# Mutating a minibinder against a sulfur carrier protein

The target was the molybdopterin synthase sulfur carrier subunit from Algoriphagus.

Target sequence: MIQVKYFGVIAEAAQRDSENIAENNMTLAQVLMELSTRHSLGDYHFQVAINRKIVSEDSDQVLSDGDEIAFLPPFSGG

Starting minibinder: SLSGLSPKELKKEIKRRTKKMLKESKVAAKERFERERKKMEDKSEKAIRRLRKKIINNYREAFEIHATNLGVKAKKARRLARKALEKALAQ

Predicted complex (target, then binder):
């Protein structure tokens, strides 16, 4: 299982703070596309972390059982 | 007892008993309304506190993730997040 966490306005958009998804040898990019479509996140700006480490959204990193993905509101000056 | 009362006496006693029943009913209704109102206020207050805590904890975890990715040590990030929570609670 992969745990997904939603923060700030993104949690409001997803109408949840977290959910679990099945491990299917998906890359981060594939998971982000699926979840963004499922929760209609296209109008939101966010950063993504894997296991509390912020990474690029287009990463081809394959997710493993026990991984945690976080959708974070951007922490930027502008 | 109503036994043995003339029609005039019966009417007077019914009126007296009706007035007393209405007075007692008004007192009981007011007391029940106050108990139910207080229960509703307490439930609402608890629900608001739970919601505030849930939201603040969500923001705290997001801050800790961002801060540690900038190189802030976890213990310090948690302390800084506590300050942010205090600011949020002041509003």
């Amino acid at each position: 299982m992969i745990q997904v966490k939603y923060f700030g306005v993104i949690a409001e958009a997803a109408q949840r703070d977290s959910e679990n998804i099945a491990e299917n040898n998906m890359t981060l990019a594939q998971v982000l596309m699926e979840l963004s479509t499922r929760h209609s996140l296209g109008d939101y700006h966010f950063q993504v972390a894997i296991n509390r480490k912020i990474v690029s959204e287009d990463s081809d990193q394959v997710l493993s059982d026990g991984d945690e993905i976080a959708f974070l509101p951007p922490f930027s000056g502008g | 007892s109503l036994s043995g009362l003339s029609p005039k006496e019966l009417k007077k006693e019914i009126k007296r008993r009706t007035k007393k029943m209405l007075k007692e009913s008004k007192v009981a209704a007011k007391e029940r309304f106050e108990r139910e109102r207080k229960k509703m206020e307490d439930k609402s207050e608890k629900a608001i506190r739970r919601l505030r805590k849930k939201i603040i904890n969500n923001y705290r975890e997001a801050f800790e993730i961002h801060a540690t990715n900038l190189g802030v040590k976890a213990k310090k990030a948690r302390r800084l997040a506590r300050k942010a929570l205090e600011k949020a609670l002041a509003q």

Every structure and binding effect described here was predicted by computer rather than measured.

## The binder's second helix

Round 1 changed the binder's asparagine 58 to lysine and asparagine 69 to methionine, both in its second helix. The starting design had no reliable placement on the target, so what these asparagines touched was unknown. Predicted binding was weaker. The mutant's placement was just as uncertain, leaving no contacts to explain why.

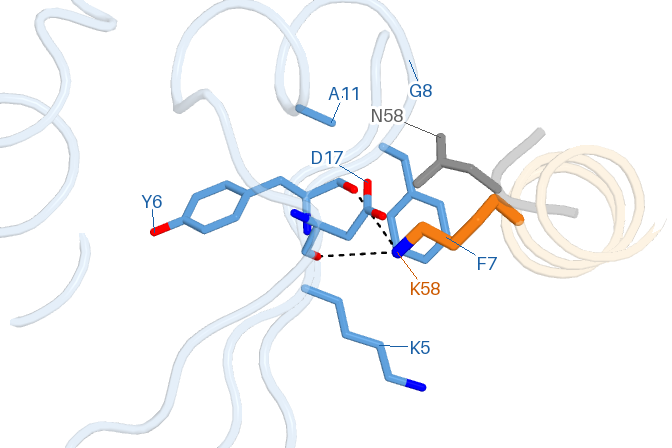
Asparagine 58 to lysine near the target's Tyr6, Phe7 and Gly8, with the old side chain gray, the new one orange and target residues blue. These views use one predicted model apiece and draw its polar contacts as dashes; a bond that most other predictions lack is treated as absent in the text.

Round 2 went back to the starting design, still the current lead, and changed asparagine 58 to tyrosine and glutamate 61 to leucine. Predicted affinity fell, and the more hydrophobic pair brought no convincing pose.

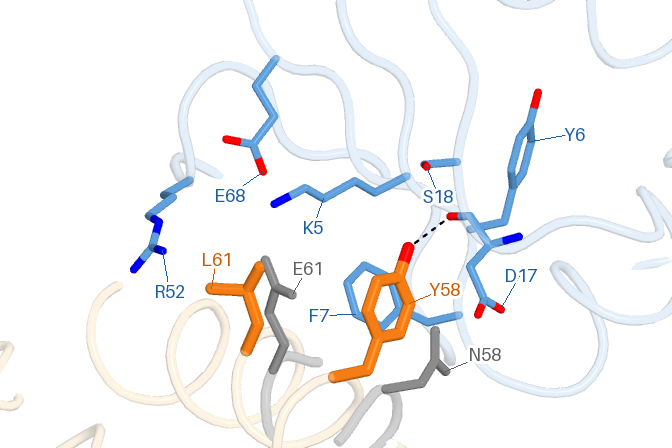
Asparagine 58 to tyrosine and glutamate 61 to leucine, with the target's Lys5, Phe7 and Arg52.

In round 3, the mutations were lysine 54 to arginine and alanine 62 to asparagine. By the score, the result was about level with the current lead, which stayed in place. The pose remained unresolved.

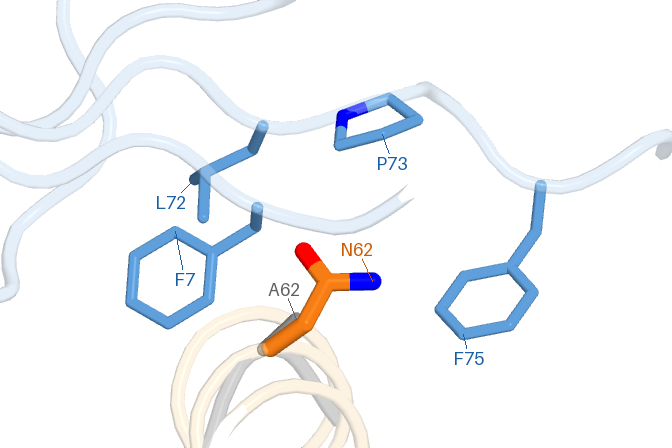
Alanine 62 to asparagine, with the target's Phe7, Leu72, Pro73 and Phe75.

Round 4 combined threonine 18 to leucine, in the first helix, with asparagine 58 to tyrosine. This design was inferior by the score and could not be placed reliably either.

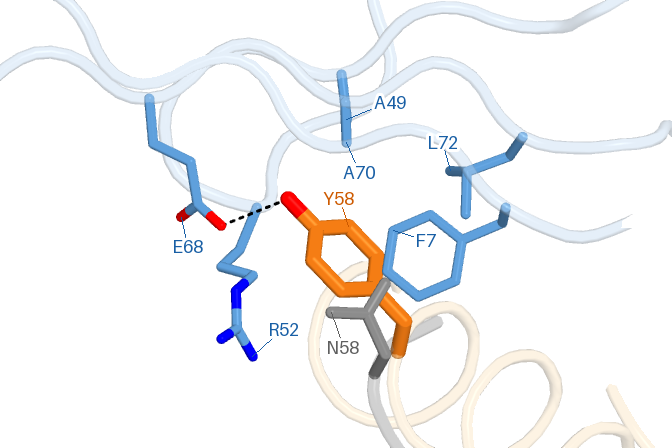
Asparagine 58 to tyrosine near the target's Phe7, Arg52 and Leu72, with the old binder laid onto the new pose.

Round 5 introduced two small branched side chains, changing alanine 62 to threonine and isoleucine 65 to valine. Predicted binding weakened, again without an interface clear enough to interpret.

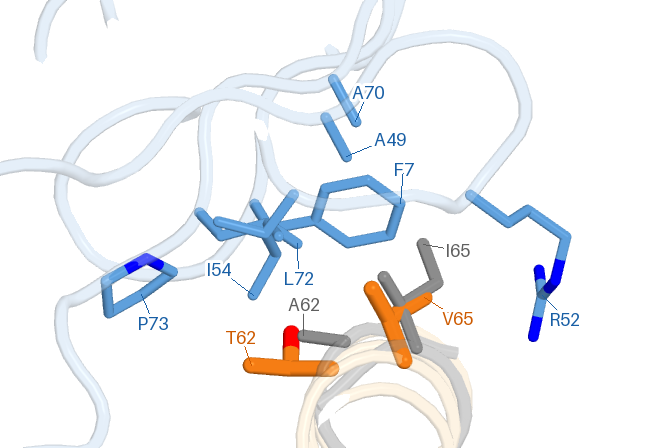
Isoleucine 65 to valine and alanine 62 to threonine, with the target's Phe7, Arg52 and Leu72.

Round 6 added opposite charges through asparagine 58 to lysine and histidine 66 to glutamate. The pair lowered predicted affinity, and the binder's position stayed in doubt.

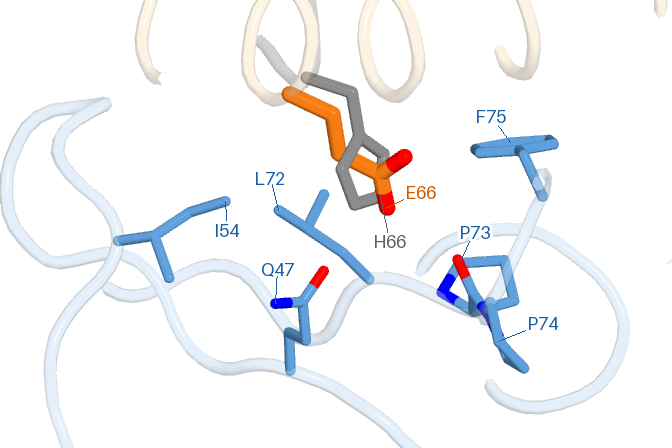
Histidine 66 to glutamate, with the target's Leu72, Pro73 and Phe75.

Asparagine 58 to glycine and glutamate 61 to arginine made up round 7. Predicted binding was weaker than the current lead's. Glycine tends to destabilize helices, but without a trustworthy pose that was only a possible cause.

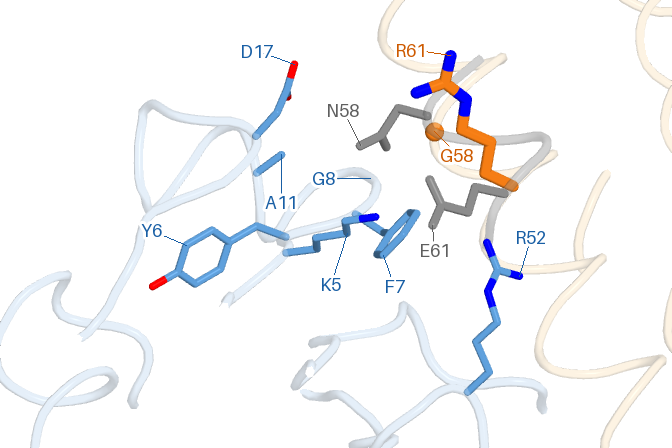
Glutamate 61 to arginine and asparagine 58 to glycine, with the target's Lys5, Phe7 and Arg52.

Round 8 changed lysine 54 to asparagine and glutamate 61 to phenylalanine, removing two charges. Predicted affinity dropped, and no dependable contacts emerged.

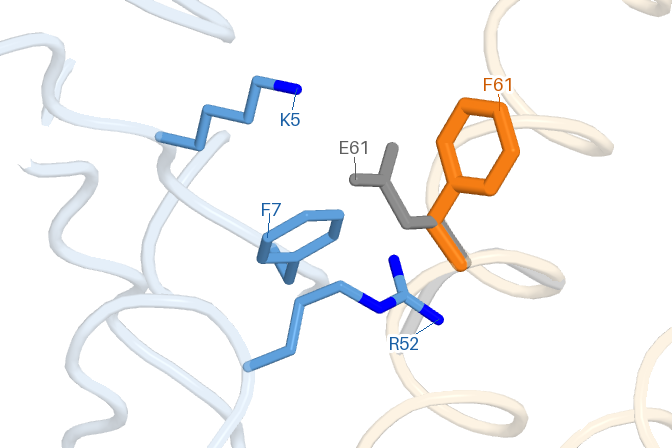
Glutamate 61 to phenylalanine, with the target's Lys5, Phe7 and Arg52.

Round 9 recombined two earlier mutations, asparagine 58 to glycine and glutamate 61 to leucine. The mutant was inferior by the score and had no settled pose. Every replacement at 58 or 61 had so far accompanied a decline, though none had been tested alone.

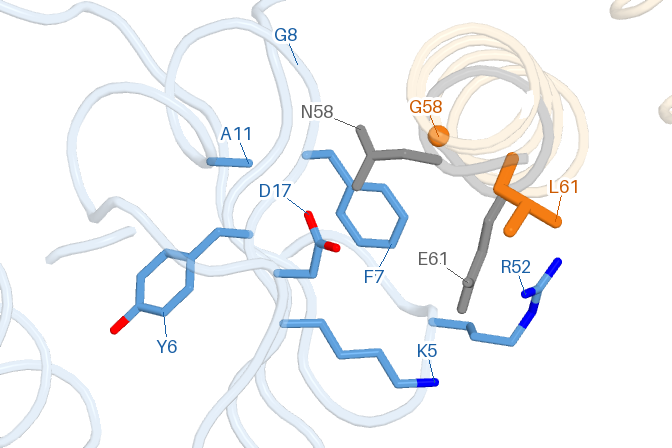
Asparagine 58 to glycine and glutamate 61 to leucine, with the target's Lys5, Phe7 and Gly8.

In round 10, isoleucine 65 to tryptophan was paired with histidine 66 to methionine. Weaker predicted binding followed, with the placement still unclear. The starting design remained the current lead.

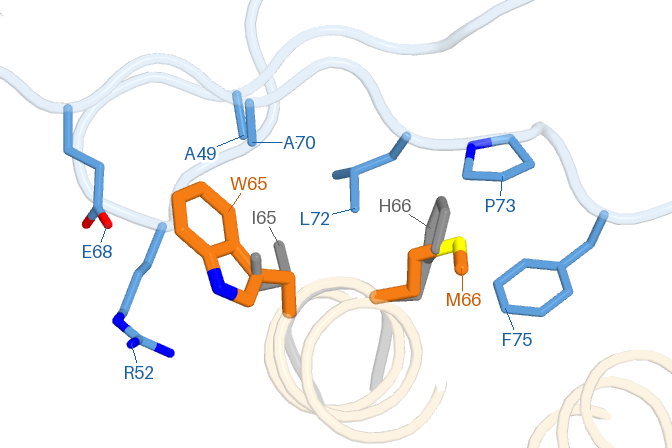
Isoleucine 65 to tryptophan and histidine 66 to methionine, with the target's Arg52, Leu72 and Phe75.

## Across the first and second helices

Round 11 changed lysine 38 to alanine and lysine 39 to arginine, neighbors in the first helix whose contacts were likewise unknown. Predicted affinity rose sharply, and this design became the current lead.

The binder now had a credible pose, yet neither Ala38 nor Arg39 made lasting contact with the target, so direct interactions did not explain the gain. Alanine favors helices, and the pair may have steadied the binder's fold, but their contributions could not be separated.

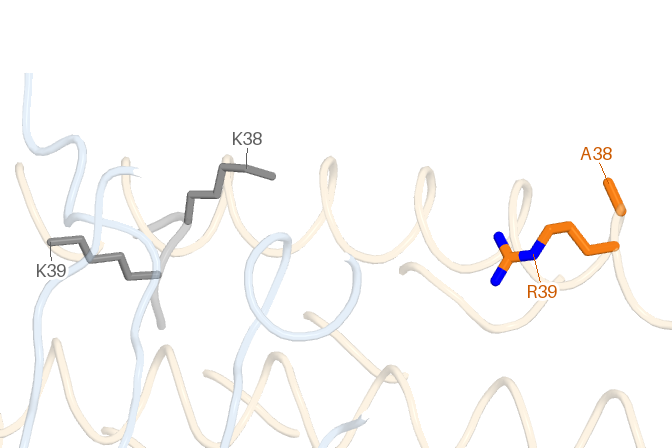
Lysine 38 to alanine and lysine 39 to arginine, with the old binder laid onto the new pose and no target residue close enough to draw.

Building on that design, round 12 changed arginine 17 to proline in the first helix and asparagine 58 to serine in the second. Arg17 had rested against the target's Phe75. Asn58 had hydrogen bonded to the target backbone at Tyr6 and Gly8 while lying against the intervening Phe7.

Predicted binding was weaker, and both mutations were dropped. Pro17 had no stable contact, while Ser58 lost the hydrogen bonds and only grazed the target's Phe7. The binder's Ile65 also left that ring, although its Lys54 gained a salt bridge to the target's Asp17. Serine was probably too short to replace asparagine's amide, and proline may have distorted its helix. Either could have caused the loss.

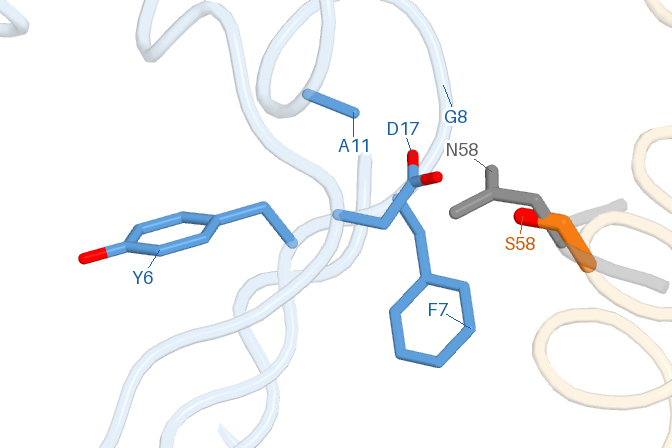
Asparagine 58 to serine, with the target's Tyr6, Phe7 and Gly8.

Round 13 changed lysine 20 to isoleucine in the first helix and lysine 54 to arginine in the second. Lys20 had brushed Ser76 and Gly77 in the target's tail, and Lys54 had only just reached the target's Asp17.

The design was superior by the score and became the current lead. Ile20 made only glancing contact with the target's Ser76, whereas Arg54 formed a salt bridge with the target's Asp17. Arginine's long reach and broad charged group suit a carboxylate, making this a plausible source of the gain. It was never isolated, however, and had brought no improvement in round 3, with a different partner mutation and no settled pose.

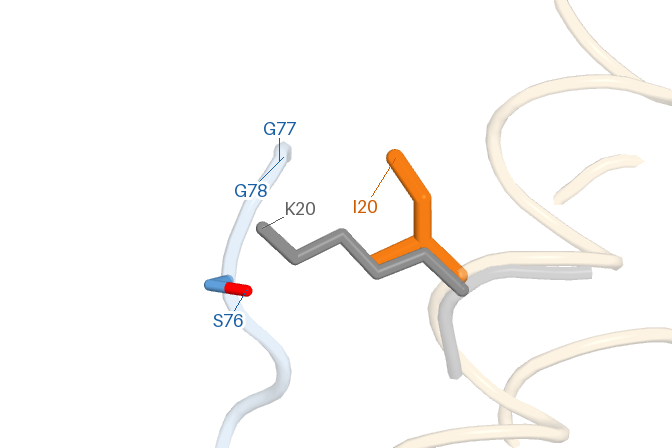
Lysine 20 to isoleucine, with the target's Ser76, Gly77 and Gly78.

## Around the target's Phe7 and Gly8

Round 14 changed isoleucine 55 to leucine and tyrosine 59 to histidine, both in the second helix. Ile55 had no consistent target contact, while Tyr59 had lain against Gly8 in a target loop.

Predicted affinity fell steeply, so the current lead stayed. The mutant could no longer be placed with confidence. Histidine may have fitted poorly against the backbone that glycine leaves exposed, or leucine may have disturbed the binder's internal packing.

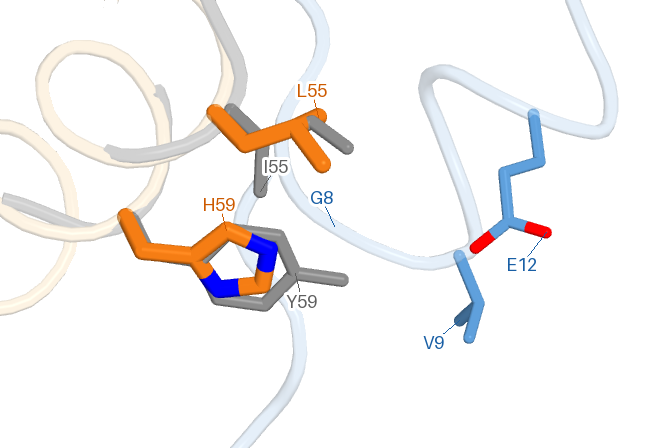
Tyrosine 59 to histidine and isoleucine 55 to leucine, with the target's Gly8, Val9 and Glu12.

Round 15 brought methionine 21 to tryptophan in the first helix and glutamate 61 to tyrosine in the second. Met21 had leaned on the target's Phe75. Glu61 had formed salt bridges with the target's Lys5 and Arg52, touched its Phe7 and sat near its similarly charged Glu68.

Predicted binding was about the same, and neither mutation was kept. Trp21 retained the target's Phe75 and added a hydrogen bond to the backbone of its Ser76. Tyr61 lay against the target's Phe7, Arg52 and Glu68, hydrogen bonding to the latter two. Elsewhere, the binder's Phe63 met the target's Phe75, and the binder's Ile65 lost the target's Phe7. New contacts and relief of charge repulsion may have roughly offset the lost salt bridges.

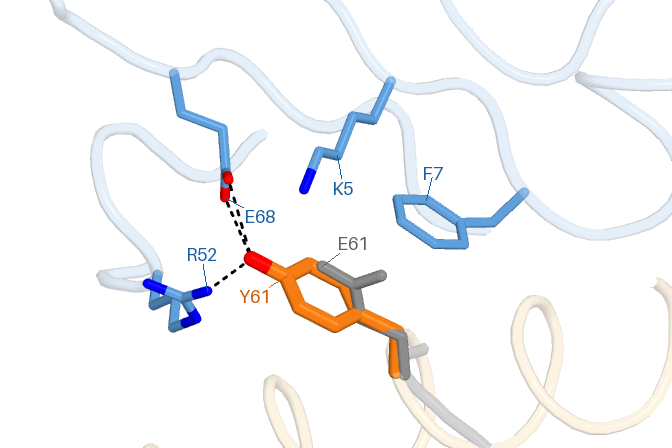
Glutamate 61 to tyrosine, with the target's Lys5, Phe7, Arg52 and Glu68.

In round 16, the mutations were glutamate 36 to methionine in the first helix and alanine 62 to leucine in the second. Glu36 had sat close to another negative charge, the target's Glu12, and Ala62 had touched the target's Phe7.

Predicted affinity held about steady, leaving the current lead unchanged. Met36 made no persistent contact, while Leu62 reached across the target's Phe7, Leu72, Pro73 and Phe75. This hydrophobic patch apparently had room for a larger side chain, but the contacts did not explain why filling it brought no net gain.

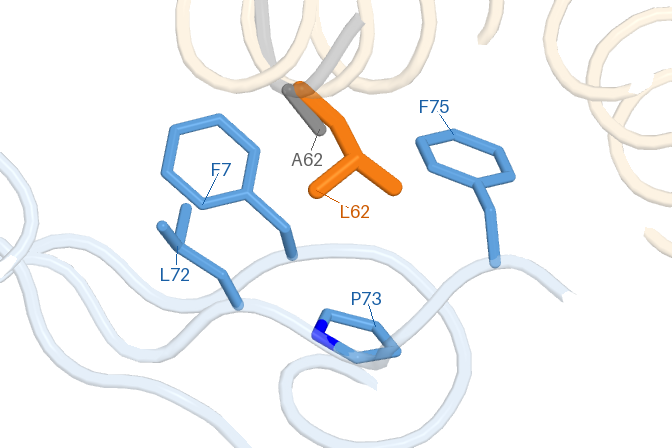
Alanine 62 to leucine, with the target's Phe7, Leu72, Pro73 and Phe75.

Round 17 changed tyrosine 59 to alanine and asparagine 69 to tryptophan in the second helix. Tyr59 had covered the target's Gly8. Asn69 had hydrogen bonded to the backbone of the target's Arg52 and Ile54 and nestled against its Lys53 and Ile54.

By the score, the mutant roughly tied with the current lead and was not adopted. Ala59 had no regular contact, and Trp69 kept only the packing against the target's Ile54. Other binder residues may have compensated: Arg32 reached the target's Gly8 and Ile65 its Ile54. The binder's His66 switched its hydrogen bond from the target's Pro73 backbone to Gln47, while the binder's Glu24 stopped packing against the target's Ser76. Since tyrosine was dispensable here, its loss alone seemed an unlikely explanation for round 14.

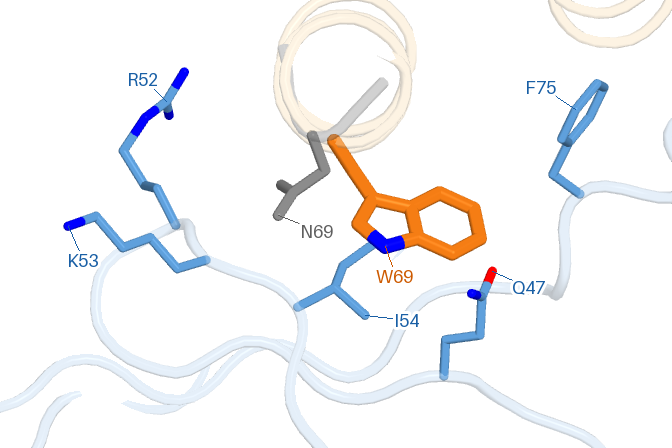
Asparagine 69 to tryptophan, with the target's Arg52, Lys53 and Ile54.

## The whole interface

The best design came from round 13, with far stronger predicted binding than the start. It carried lysine 20 to isoleucine, lysine 38 to alanine, lysine 39 to arginine and lysine 54 to arginine.

Final minibinder: SLSGLSPKELKKEIKRRTKIMLKESKVAAKERFERERARMEDKSEKAIRRLRKRIINNYREAFEIHATNLGVKAKKARRLARKALEKALAQ

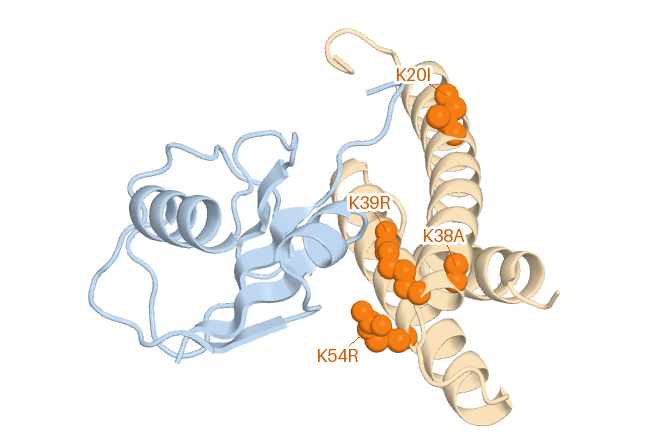
The final complex, with the target pale blue, the binder pale orange and side chains that differ from the start as orange spheres.

The predictions favored a binder that covered the target's hydrophobic Phe7, Leu72 and Phe75. Nonpolar side chains at binder positions 21, 62 and 65 did this together with His66, while Tyr59 lay over the target's Gly8. Asparagines at 58 and 69 supplied hydrogen bonds to the target backbone. Every design that replaced Asn58 fared worse, though always alongside another mutation.

Around that center, the favored design had complementary charges. The binder's Arg32 and Arg54 paired with the target's Asp17, Arg35 with the target's Glu12, and Glu61 with the target's Lys5 and Arg52. Its Glu24 hydrogen bonded to the target's Ser76. Away from the contacts, the predictions strongly favored Ala38 and Arg39 as a pair.

Larger side chains at 21, 61, 62 and 69 offered no predicted advantage in the combinations tried. Once the pose was established, the pairings to avoid were proline at 17 with serine at 58 and, above all, leucine at 55 with histidine at 59.